Mutating an antibody against a SUKH-3 domain protein

The target was a SUKH-3 domain-containing protein from Amycolatopsis: MSERPSIELLRRAGWTPGRAVDISDDVRALERAGIGIFPGAIEFLREYSGIKVRWNRSSGFPDDLEVSAARSRESLDPRWVAIYAERAGTALVPVGEANRGYLVVLVGEDGRWFGGFDDAFGELGDDFLSSLDGLVRHCRFIRDL

The starting antibody Fv, with its heavy chain (HC) and light chain (LC) each numbered sequentially, was: VH: QVQLQESGPGLVKPSETLSLTCTVSGFSVGYSLLHWVRQAPGKGLEWLGVIVFGGTTRYNTPFTSRLTISVDTSKNQFSLKLSSVTAADTAVYYCARSDPRGSIHWGQGTLVTVSS VL: EIVLTQSPDFQSVTPKEKVTITCRASQSVNSVLHWYQQKPDQSPKLLIKHADTLESGIPSRFSGSGSGTDFTLTINSLEAEDAATYYCQQRYTLLRTFGQGTKLEIK

Folding the sequences together gives this model.
Amino acid sequence: MSERPSIELLRRAGWTPGRAVDISDDVRALERAGIGIFPGAIEFLREYSGIKVRWNRSSGFPDDLEVSAARSRESLDPRWVAIYAERAGTALVPVGEANRGYLVVLVGEDGRWFGGFDDAFGELGDDFLSSLDGLVRHCRFIRDL
Amino acid sequence: QVQLQESGPGLVKPSETLSLTCTVSGFSVGYSLLHWVRQAPGKGLEWLGVIVFGGTTRYNTPFTSRLTISVDTSKNQFSLKLSSVTAADTAVYYCARSDPRGSIHWGQGTLVTVSS
Amino acid sequence: EIVLTQSPDFQSVTPKEKVTITCRASQSVNSVLHWYQQKPDQSPKLLIKHADTLESGIPSRFSGSGSGTDFTLTINSLEAEDAATYYCQQRYTLLRTFGQGTKLEIK
């Protein structure tokens, strides 16, 4: 049985199980933006921050996901995080960007995963790996919000 | 420079399919939110739908059974097909692109008349 | 569906004066409300995004304010080229909607 696409991509990008990195920059950026940080986001960032995975869509378009709260594209506007959280019904932490920086990726306190692009917002999955698998296969929301 | 331009027939017969193409430059259709909006003569603006990142579509409720939005990545184009048209579908049709910061760039618009 | 109601529908205005246009939403749209200007036979042009943020390249005489259900577009010294129809738009829900429009004409 071959590994799922998300695991293969993560390993090529330098991820291994048990990875733990310094996330001081991510935490400071989130705090400076006034974004509340819950334990699940801390644990995710500690394992995955700094990882950048790349793939090609079936259309041939290059695509990617980079995990970093500190380097989120265009210095996240806290107003957008609040608006997304209101739509989602859970607290959110922006933890990365996909689609070459056009899609903000957020984790919810309830464990769900979300993507946002201006007013377009939706669920990506119920955990990180299945959300990454979904982005690789289809690059779409599983539910619009 | 971001530019969008609509093209297609200006006259469509009732019951047929309205088909328009938006040709874009200055960005890739695969990394944007791409919209179709229309405006009936003397009326306000009506959002029809969006294609997200070159794949996922969302349509305004009245159009879910008749509207198809698609992309052609090799030509950097996206298109609209609206089936079973009536005179009520006579409008100026605009394509538009929104970016992550909420900016929107509009095409010039093209009038489509539905008449026998 | 969120209905946006603009006031007034029409206003005849004098250059150099302050003009105020309102937009009321049937339910809260938080701050996800945008303002557009449309001149005859032209495509809409974005003026204000997210209730209060001026779009790049738009003159500073335009400003926006409001949140929730009540929003205002202000032109603080009207110029002749500002004669146009103005629309508000909410993009808070999946069914994006526009206001009915406000036409400004120069006296």
């Amino acid at each position: 049985m071959s590994e799922r696409p998300s695991i293969e991509l993560l390993r090529r990008a330098g991820w291994t199980p048990g990875r733990a990195v310094d996330i001081s920059d991510d935490v400071r950026a989130l705090e400076r933006a006034g974004i509340g940080i819950f334990p699940g986001a801390i644990e995710f960032l500690r394992e995955y921050s700094g990882i950048k995975v790349r793939w090609n869509r079936s259309s041939g378009f290059p695509d990617d996901l980079e995990v970093s709260a500190a380097r989120s594209r265009e210095s996240l506007d806290p107003r957008w995080v609040a608006i997304y959280a209101e739509r989602a019904g859970t607290a959110l932490v922006p933890v990365g960007e996909a689609n070459r920086g056009y899609l903000v990726v957020l984790v919810g306190e309830d464990g769900r995963w979300f993507g946002g692009f201006d007013d377009a917002f939706g669920e990506l999955g119920d955990d990180f790996l299945s959300s990454l698998d979904g982005l690789v296969r289809h690059c779409r929301f599983i539910r619009d919000l | 420079q971001v530019q969008l331009q609509e093209s297609g027939p200006g006259l469509v017969k009732p019951s047929e399919t309205l088909s328009l193409t938006c040709t874009v430059s200055g960005f890739s259709v695969g990394y944007s939110l791409l919209h179709w909006v229309r405006q009936a003569p003397g009326k306000g603006l009506e959002w029809l739908g969006v294609i997200v990142f070159g794949g996922t579509t969302r349509y305004n409720t009245p159009f879910t059974s008749r509207l198809t939005i698609s992309v052609d990545t090799s030509k950097n184009q996206f298109s609209l097909k609206l089936s079973s048209v009536t005179a009520a579908d006579t409008a100026v049709y605009y394509c538009a692109r929104s970016d992550p910061r909420g900016s929107i760039h509009w095409g010039q618009g093209t009038l489509v008349t539905v008449s026998s | 569906e969120i209905v946006l109601t603009q006031s007034p529908d029409f206003q005849s205005v004098t250059p150099k004066e302050k003009v105020t246009i309102t937009c009321r939403a049937s339910q809260s749209v938080n701050s996800v409300l945008h303002w557009y200007q449309q001149k005859p036979d032209q495509s809409p042009k974005l003026l204000i995004k997210h209730a209060d943020t001026l779009e790049s390249g738009i003159p500073s005489r335009f400003s926006g304010s409001g949140s929730g259900t009540d929003f205002t577009l202000t032109i603080n010294s009207l110029e002749a080229e500002d004669a146009a129809t103005y629309y508000c738009q909410q993009r808070y829900t999946l069914l994006r909607t526009f206001g009915q429009g406000t036409k400004l004409e120069i006296k």

All structures and binding outcomes here were predicted by a computer model that scores the interface, and none was measured.

The first mutant, LC Y92R in CDR-L3, was far inferior by the score to the starting design, which remained the reference. The tyrosine had hydrogen bonded to target Glu86 and, through its backbone, to target Arg87. Arginine might seem a good partner for a glutamate, but it also brings a positive charge close to Arg87. Repulsion is only a possible explanation, because the model could not place this mutant reliably.

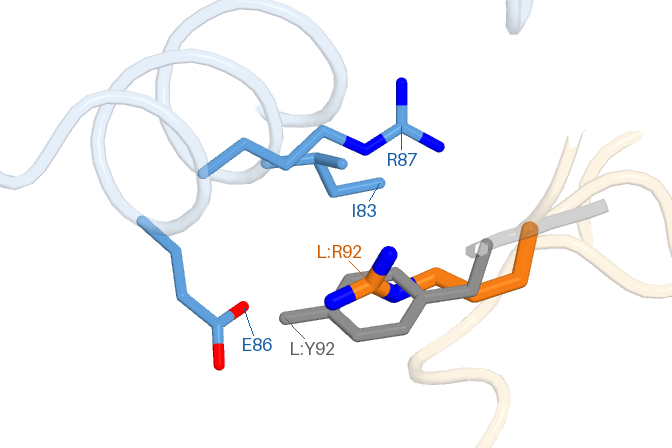
LC Y92R, with the old side chain in gray, the new one in orange, and target Ile83, Glu86 and Arg87 in blue. Only one of the repeated predictions is pictured each time, with dashes for its possible hydrogen bonds; the discussion ignores those that don't recur across predictions.

Combining HC F53I in CDR-H2 with HC P100V in CDR-H3 gave a large predicted loss. HC Phe53 had rested against target Leu103 and Phe117, with a backbone hydrogen bond to Arg57, while HC Pro100 had lain against target Tyr102 and Phe117. Both replacements were hydrophobic, so their branched shapes may have fitted this patch poorly. No trustworthy complex emerged, and neither mutation could be blamed alone.

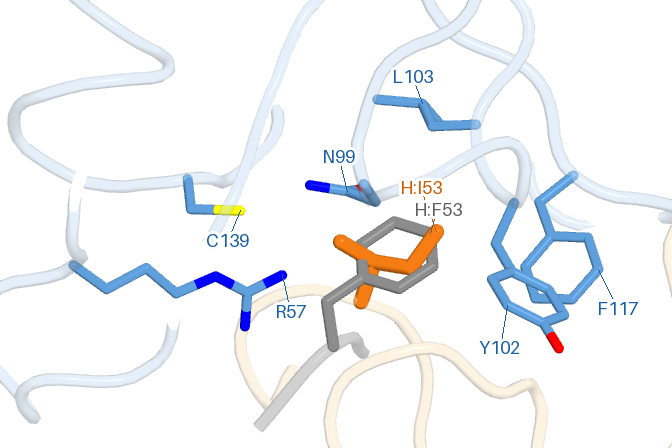
HC F53I with target Arg57, Tyr102, Leu103 and Phe117.

LC N30S in CDR-L1, paired with LC R91H in CDR-L3, was also far inferior by the score. LC Asn30 had hydrogen bonded to target Glu86, and LC Arg91 had formed a salt bridge with target Asp118 while leaning on Asp119. A shorter, mostly neutral histidine would be a poor substitute beside two acids, but the binding geometry was too uncertain to show what had happened.

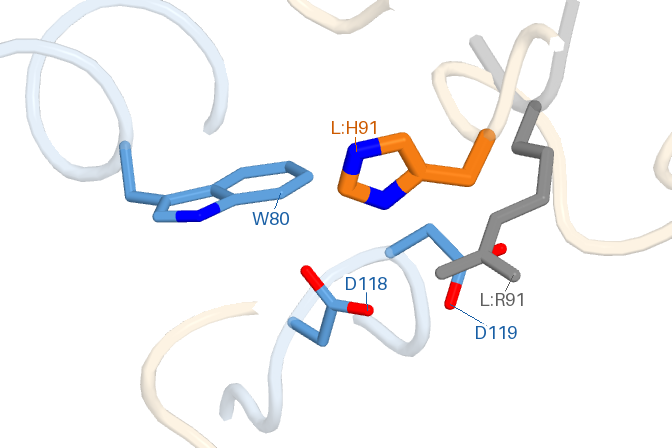
LC R91H beside target Trp80, Asp118 and Asp119.

LC S31T in CDR-L1 produced a predicted gain and became the reference. Serine and threonine both only grazed target Arg79 and Ile83, so the direct contacts did not explain the result. Nearby, LC His50 gained packing against target Arg79, which suggests that the added methyl group may have helped indirectly by settling the surrounding loops.

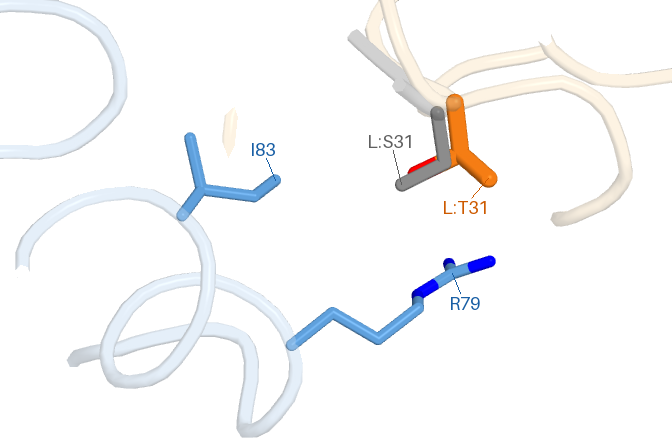
LC S31T near target Arg79 and Ile83.

The next mutant added HC G55E in CDR-H2 and HC S98T in CDR-H3. It was superior by the score, and both mutations were carried forward. HC Gly55 had made no lasting contact, whereas the glutamate formed salt bridges with target Arg57 and Arg140 and hydrogen bonds with Ser59 and His138. HC Thr98 packed against target Asp118, where the serine had merely brushed Phe117. An acid between two arginines is an appealing explanation, although neither mutation was tested separately.

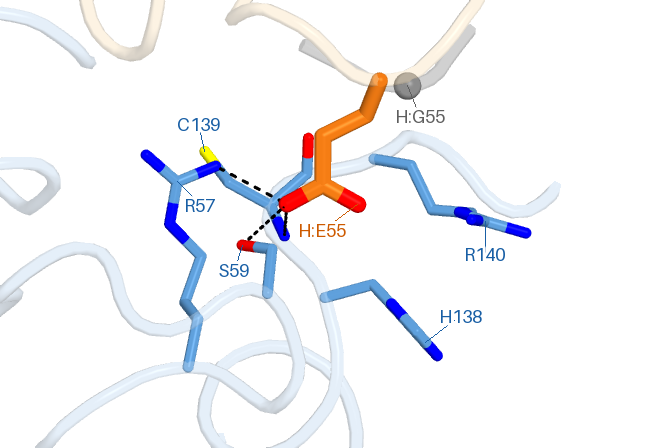
HC G55E among target Arg57, Ser59, His138 and Arg140.

Against this new reference, HC F53S brought a predicted loss. Serine kept the backbone hydrogen bond to target Arg57 and added a hydrogen bond to Asn99, but gave up the ring's packing against Leu103, Phe117 and Cys139. The new polar contact apparently could not compensate for leaving that nonpolar surface uncovered.

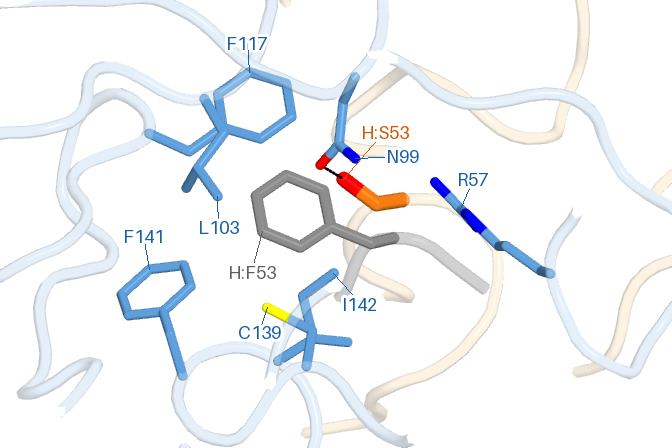
HC F53S with target Arg57, Asn99, Leu103, Phe117 and Cys139.

At the same position, HC F53M scored about level with the reference, so phenylalanine stayed. Methionine preserved the backbone bond to target Arg57, covered Leu103, Phe117 and Cys139, and also reached Phe141. Taken with the serine result, this suggested that the site needed hydrophobic bulk more than an aromatic ring as such.

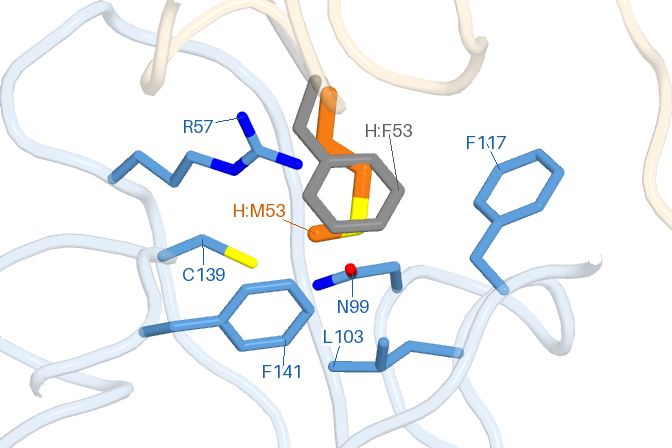
HC F53M with target Leu103, Phe117, Cys139 and Phe141.

LC N30S, now tried alone, gave a large predicted loss. Asparagine had packed against target Ile83 and hydrogen bonded to Glu86, and serine scarcely reached either. It was probably too short to engage this target helix. The mutation may therefore have contributed to the earlier loss with LC R91H, whose own effect remained unknown.

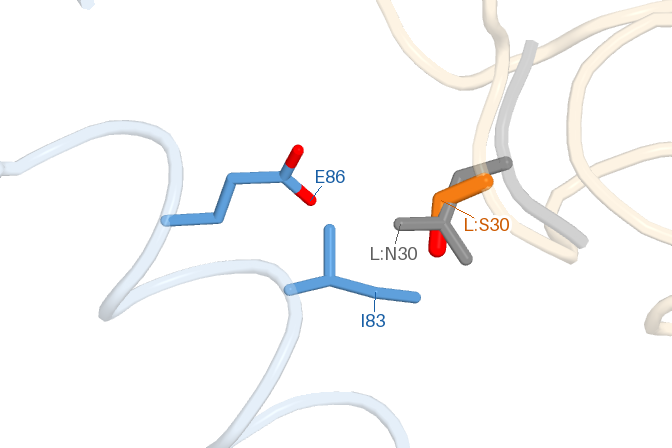
LC N30S beside target Ile83 and Glu86.

With LC H50Y in CDR-L2, the design was far inferior by the score. Histidine had nestled against target Asp77, Arg79 and Trp80, with a backbone hydrogen bond to Arg79. Tyrosine retained only Trp80 from that group and hydrogen bonded to target Asp118 instead. The longer side chain seemingly could not occupy the same niche, and its new bond did not cover the cost.

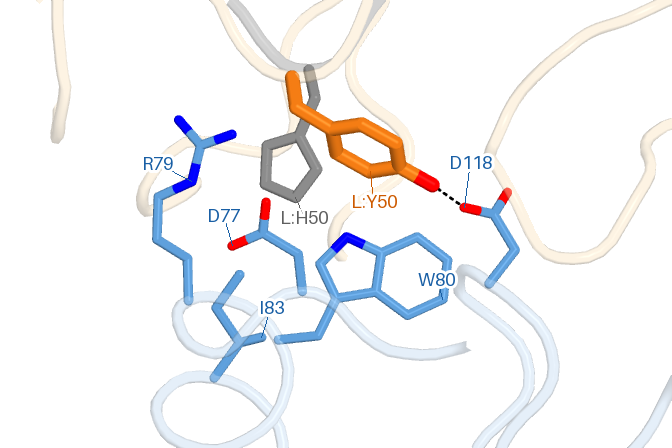
LC H50Y with target Asp77, Arg79, Trp80 and Asp118.

HC V29D in CDR-H1 and LC Y92N together led to a predicted loss. The aspartate traded valine's packing against target Phe61 for a backbone hydrogen bond to Arg57, while neighboring HC Gly30 and Tyr31 lost their hydrogen bonds to target Arg57 and Pro62. LC Asn92 kept the backbone bond to target Arg87 but lost the tyrosine's contacts with Ile83 and Glu86. Each mutation removed nonpolar packing, so either or both could have been responsible.

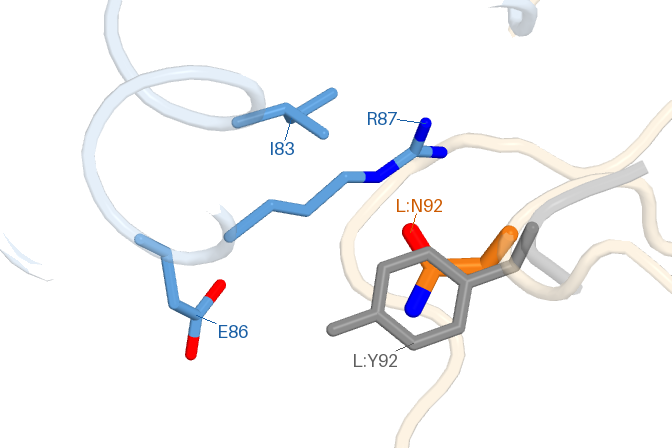
LC Y92N near target Ile83, Glu86 and Arg87.

HC R101N in CDR-H3 was inferior by the score. The arginine had only skimmed target Ser75 and Asp118, and asparagine still skimmed Asp118, so the local contacts explained little. Removing a positive charge near an acidic part of the target may have mattered, as may the loss of packing between LC His50 and target Asp77.

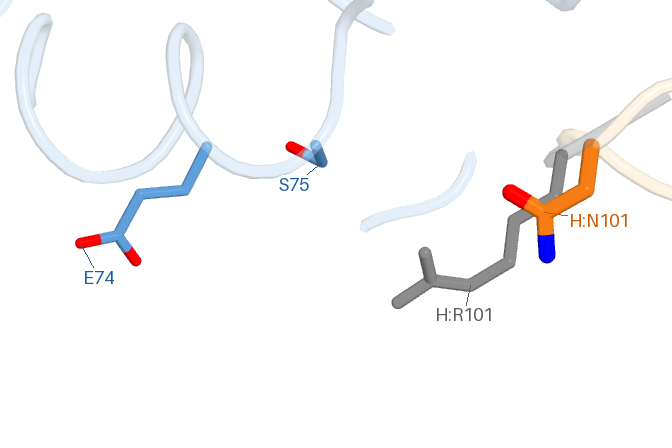
HC R101N near target Glu74 and Ser75.

LC D52E in CDR-L2 registered a predicted loss. Aspartate had formed a salt bridge with target Arg79, which the glutamate hardly touched. The charge was unchanged, so the likely problem was geometry: one more methylene can carry a carboxylate out of position and gives it more freedom to move.

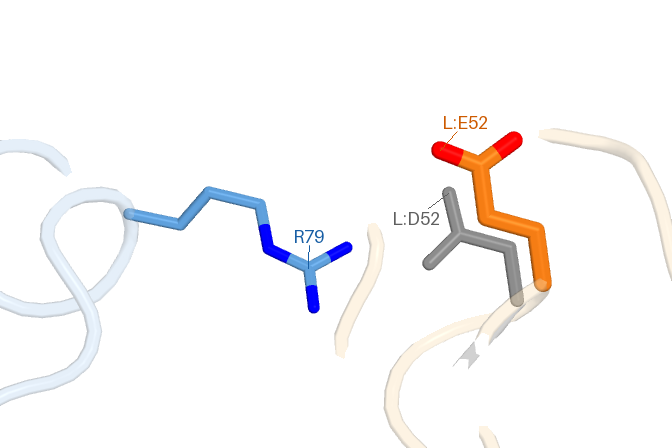
LC D52E beside target Arg79.

HC T98F proved far inferior by the score. Like threonine, phenylalanine packed against target Asp118, while elsewhere HC Phe53 shifted from target Cys139 toward Tyr102. These modest changes did not account for so large a drop. One possibility is that a bulky nonpolar ring crowded the interface beside a charged group that needs polar partners.

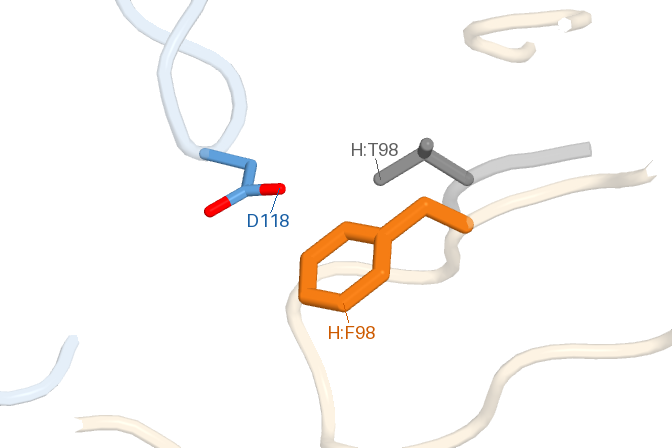
HC T98F beside target Asp118.

HC P100R yielded a predicted gain and became the reference. Proline had packed against target Tyr102 and Phe117. Arginine kept the Tyr102 contact, added Gly101 and formed a salt bridge with target Glu97. CDR-H1 also engaged further, as the backbones of HC Gly30 and Ser32 hydrogen bonded to target Asn99, and HC Tyr31 bonded to the target's own Arg100. The benefit may have come from the new charge pair, from these neighboring bonds, or from both.

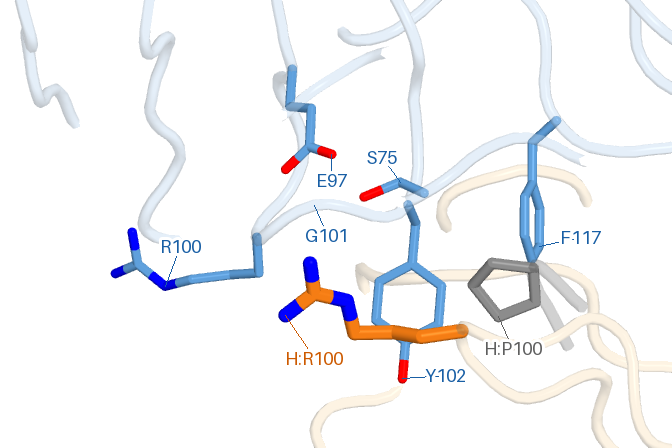
HC P100R with target Glu97, Gly101, Tyr102 and Phe117.

On that background, LC T31E caused a large predicted loss. Glutamate formed a salt bridge with target Arg79, which threonine had only brushed, but across the interface the recently gained CDR-H1 bonds to target Asn99 and Arg100 disappeared. Target Arg79 already had a partner in LC Asp52, so a second acid may have added little while shifting how the antibody sat.

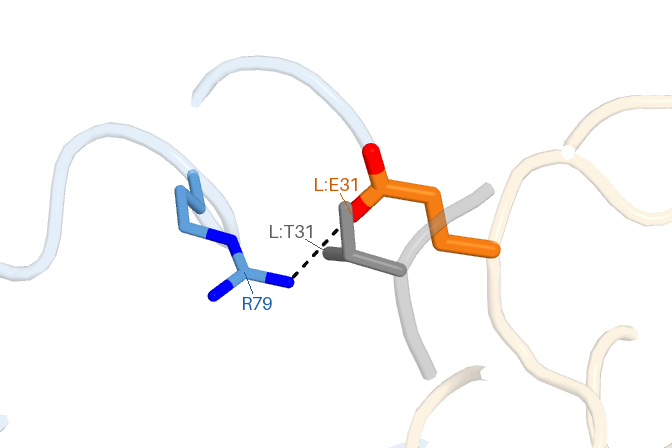
LC T31E beside target Arg79.

HC L33Q in CDR-H1 came out inferior by the score. Glutamine maintained leucine's packing against target Phe117 and added hydrogen bonds to that residue's backbone and to target Asp119. Once again, however, the CDR-H1 bonds to target Asn99 and Arg100 were lost. Burying an amide means stripping it of water, and the new bonds may not have repaid both that cost and the disturbance to the loop.

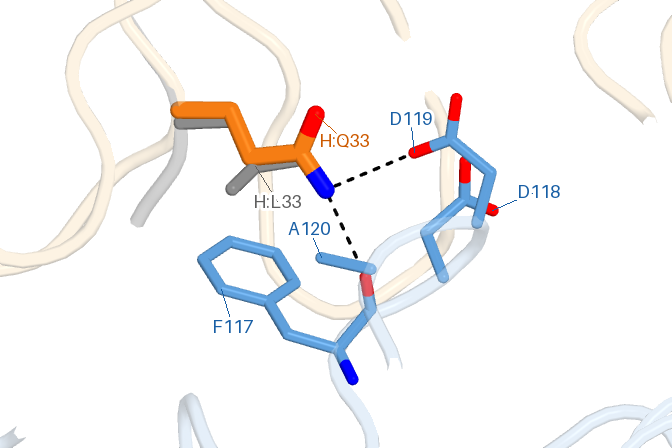
HC L33Q with target Phe117, Asp118, Asp119 and Ala120.

HC G102K in CDR-H3 with LC V32T in CDR-L1 left the score essentially unchanged, and neither was kept. Lysine packed against target Trp80, Phe117 and Asp118, where glycine had made only glancing contact with Asp118. LC Thr32 rested on target Trp80 as valine had. Meanwhile HC Arg100 lost its salt bridge to target Glu97 and sat near the like charge of target Arg73, which may have cancelled the benefit of the added packing.

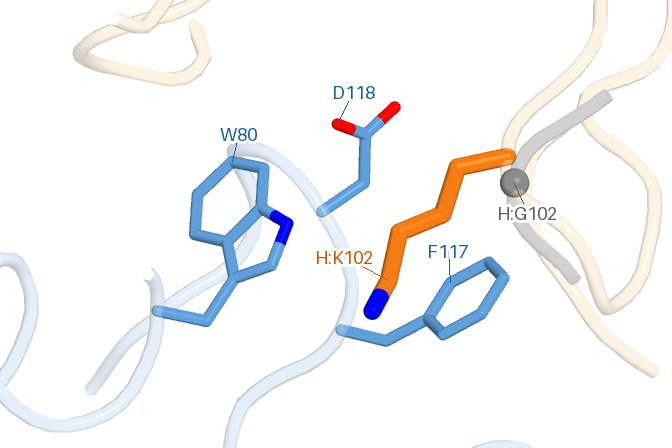
HC G102K with target Trp80, Phe117 and Asp118.

The best design carried HC G55E, S98T and P100R together with LC S31T, and was far superior to the start by the score, with a confidently predicted interface: VH: QVQLQESGPGLVKPSETLSLTCTVSGFSVGYSLLHWVRQAPGKGLEWLGVIVFGETTRYNTPFTSRLTISVDTSKNQFSLKLSSVTAADTAVYYCARTDRRGSIHWGQGTLVTVSS VL: EIVLTQSPDFQSVTPKEKVTITCRASQSVNTVLHWYQQKPDQSPKLLIKHADTLESGIPSRFSGSGSGTDFTLTINSLEAEDAATYYCQQRYTLLRTFGQGTKLEIK

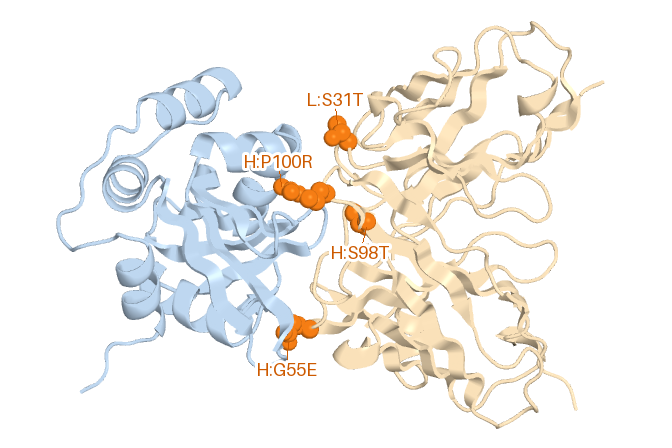
The final complex, with the target in pale blue, the antibody in pale orange, and the side chains that differ from the start as orange spheres.

For the heavy chain, the predictions favored a hydrophobic center with complementary charges around it. HC position 53 needed a large nonpolar side chain, phenylalanine or methionine, over target Leu103, Phe117 and Cys139, and leucine was preferred to glutamine at HC position 33. The best design paired HC Glu55 with target Arg57 and Arg140, though that gain came jointly with HC Thr98, and paired HC Arg100 with target Glu97. The CDR-H1 backbone bonds to target Asn99 also appeared worth preserving.

For the light chain, the predictions favored keeping the original fit along the target helix from Arg79 to Arg87. That meant asparagine at LC position 30, the compact histidine ring at 50, the short acid aspartate at 52 and tyrosine at 92, joined by a neutral threonine at 31. LC Arg91 and Arg96 supplied positive charges to target Asp118 and Asp119, although neither was tested alone.

The changes to avoid, by these predictions, were shrinking HC Phe53 or LC Asn30 to serine, placing large rings at HC position 98 or LC position 50, lengthening LC Asp52, removing the charge of HC Arg101, and putting an acid at LC position 31 or arginine at LC position 92. Several inferior mutants gained a hydrogen bond or salt bridge, so each new contact had to be weighed against the packing and bonds it displaced.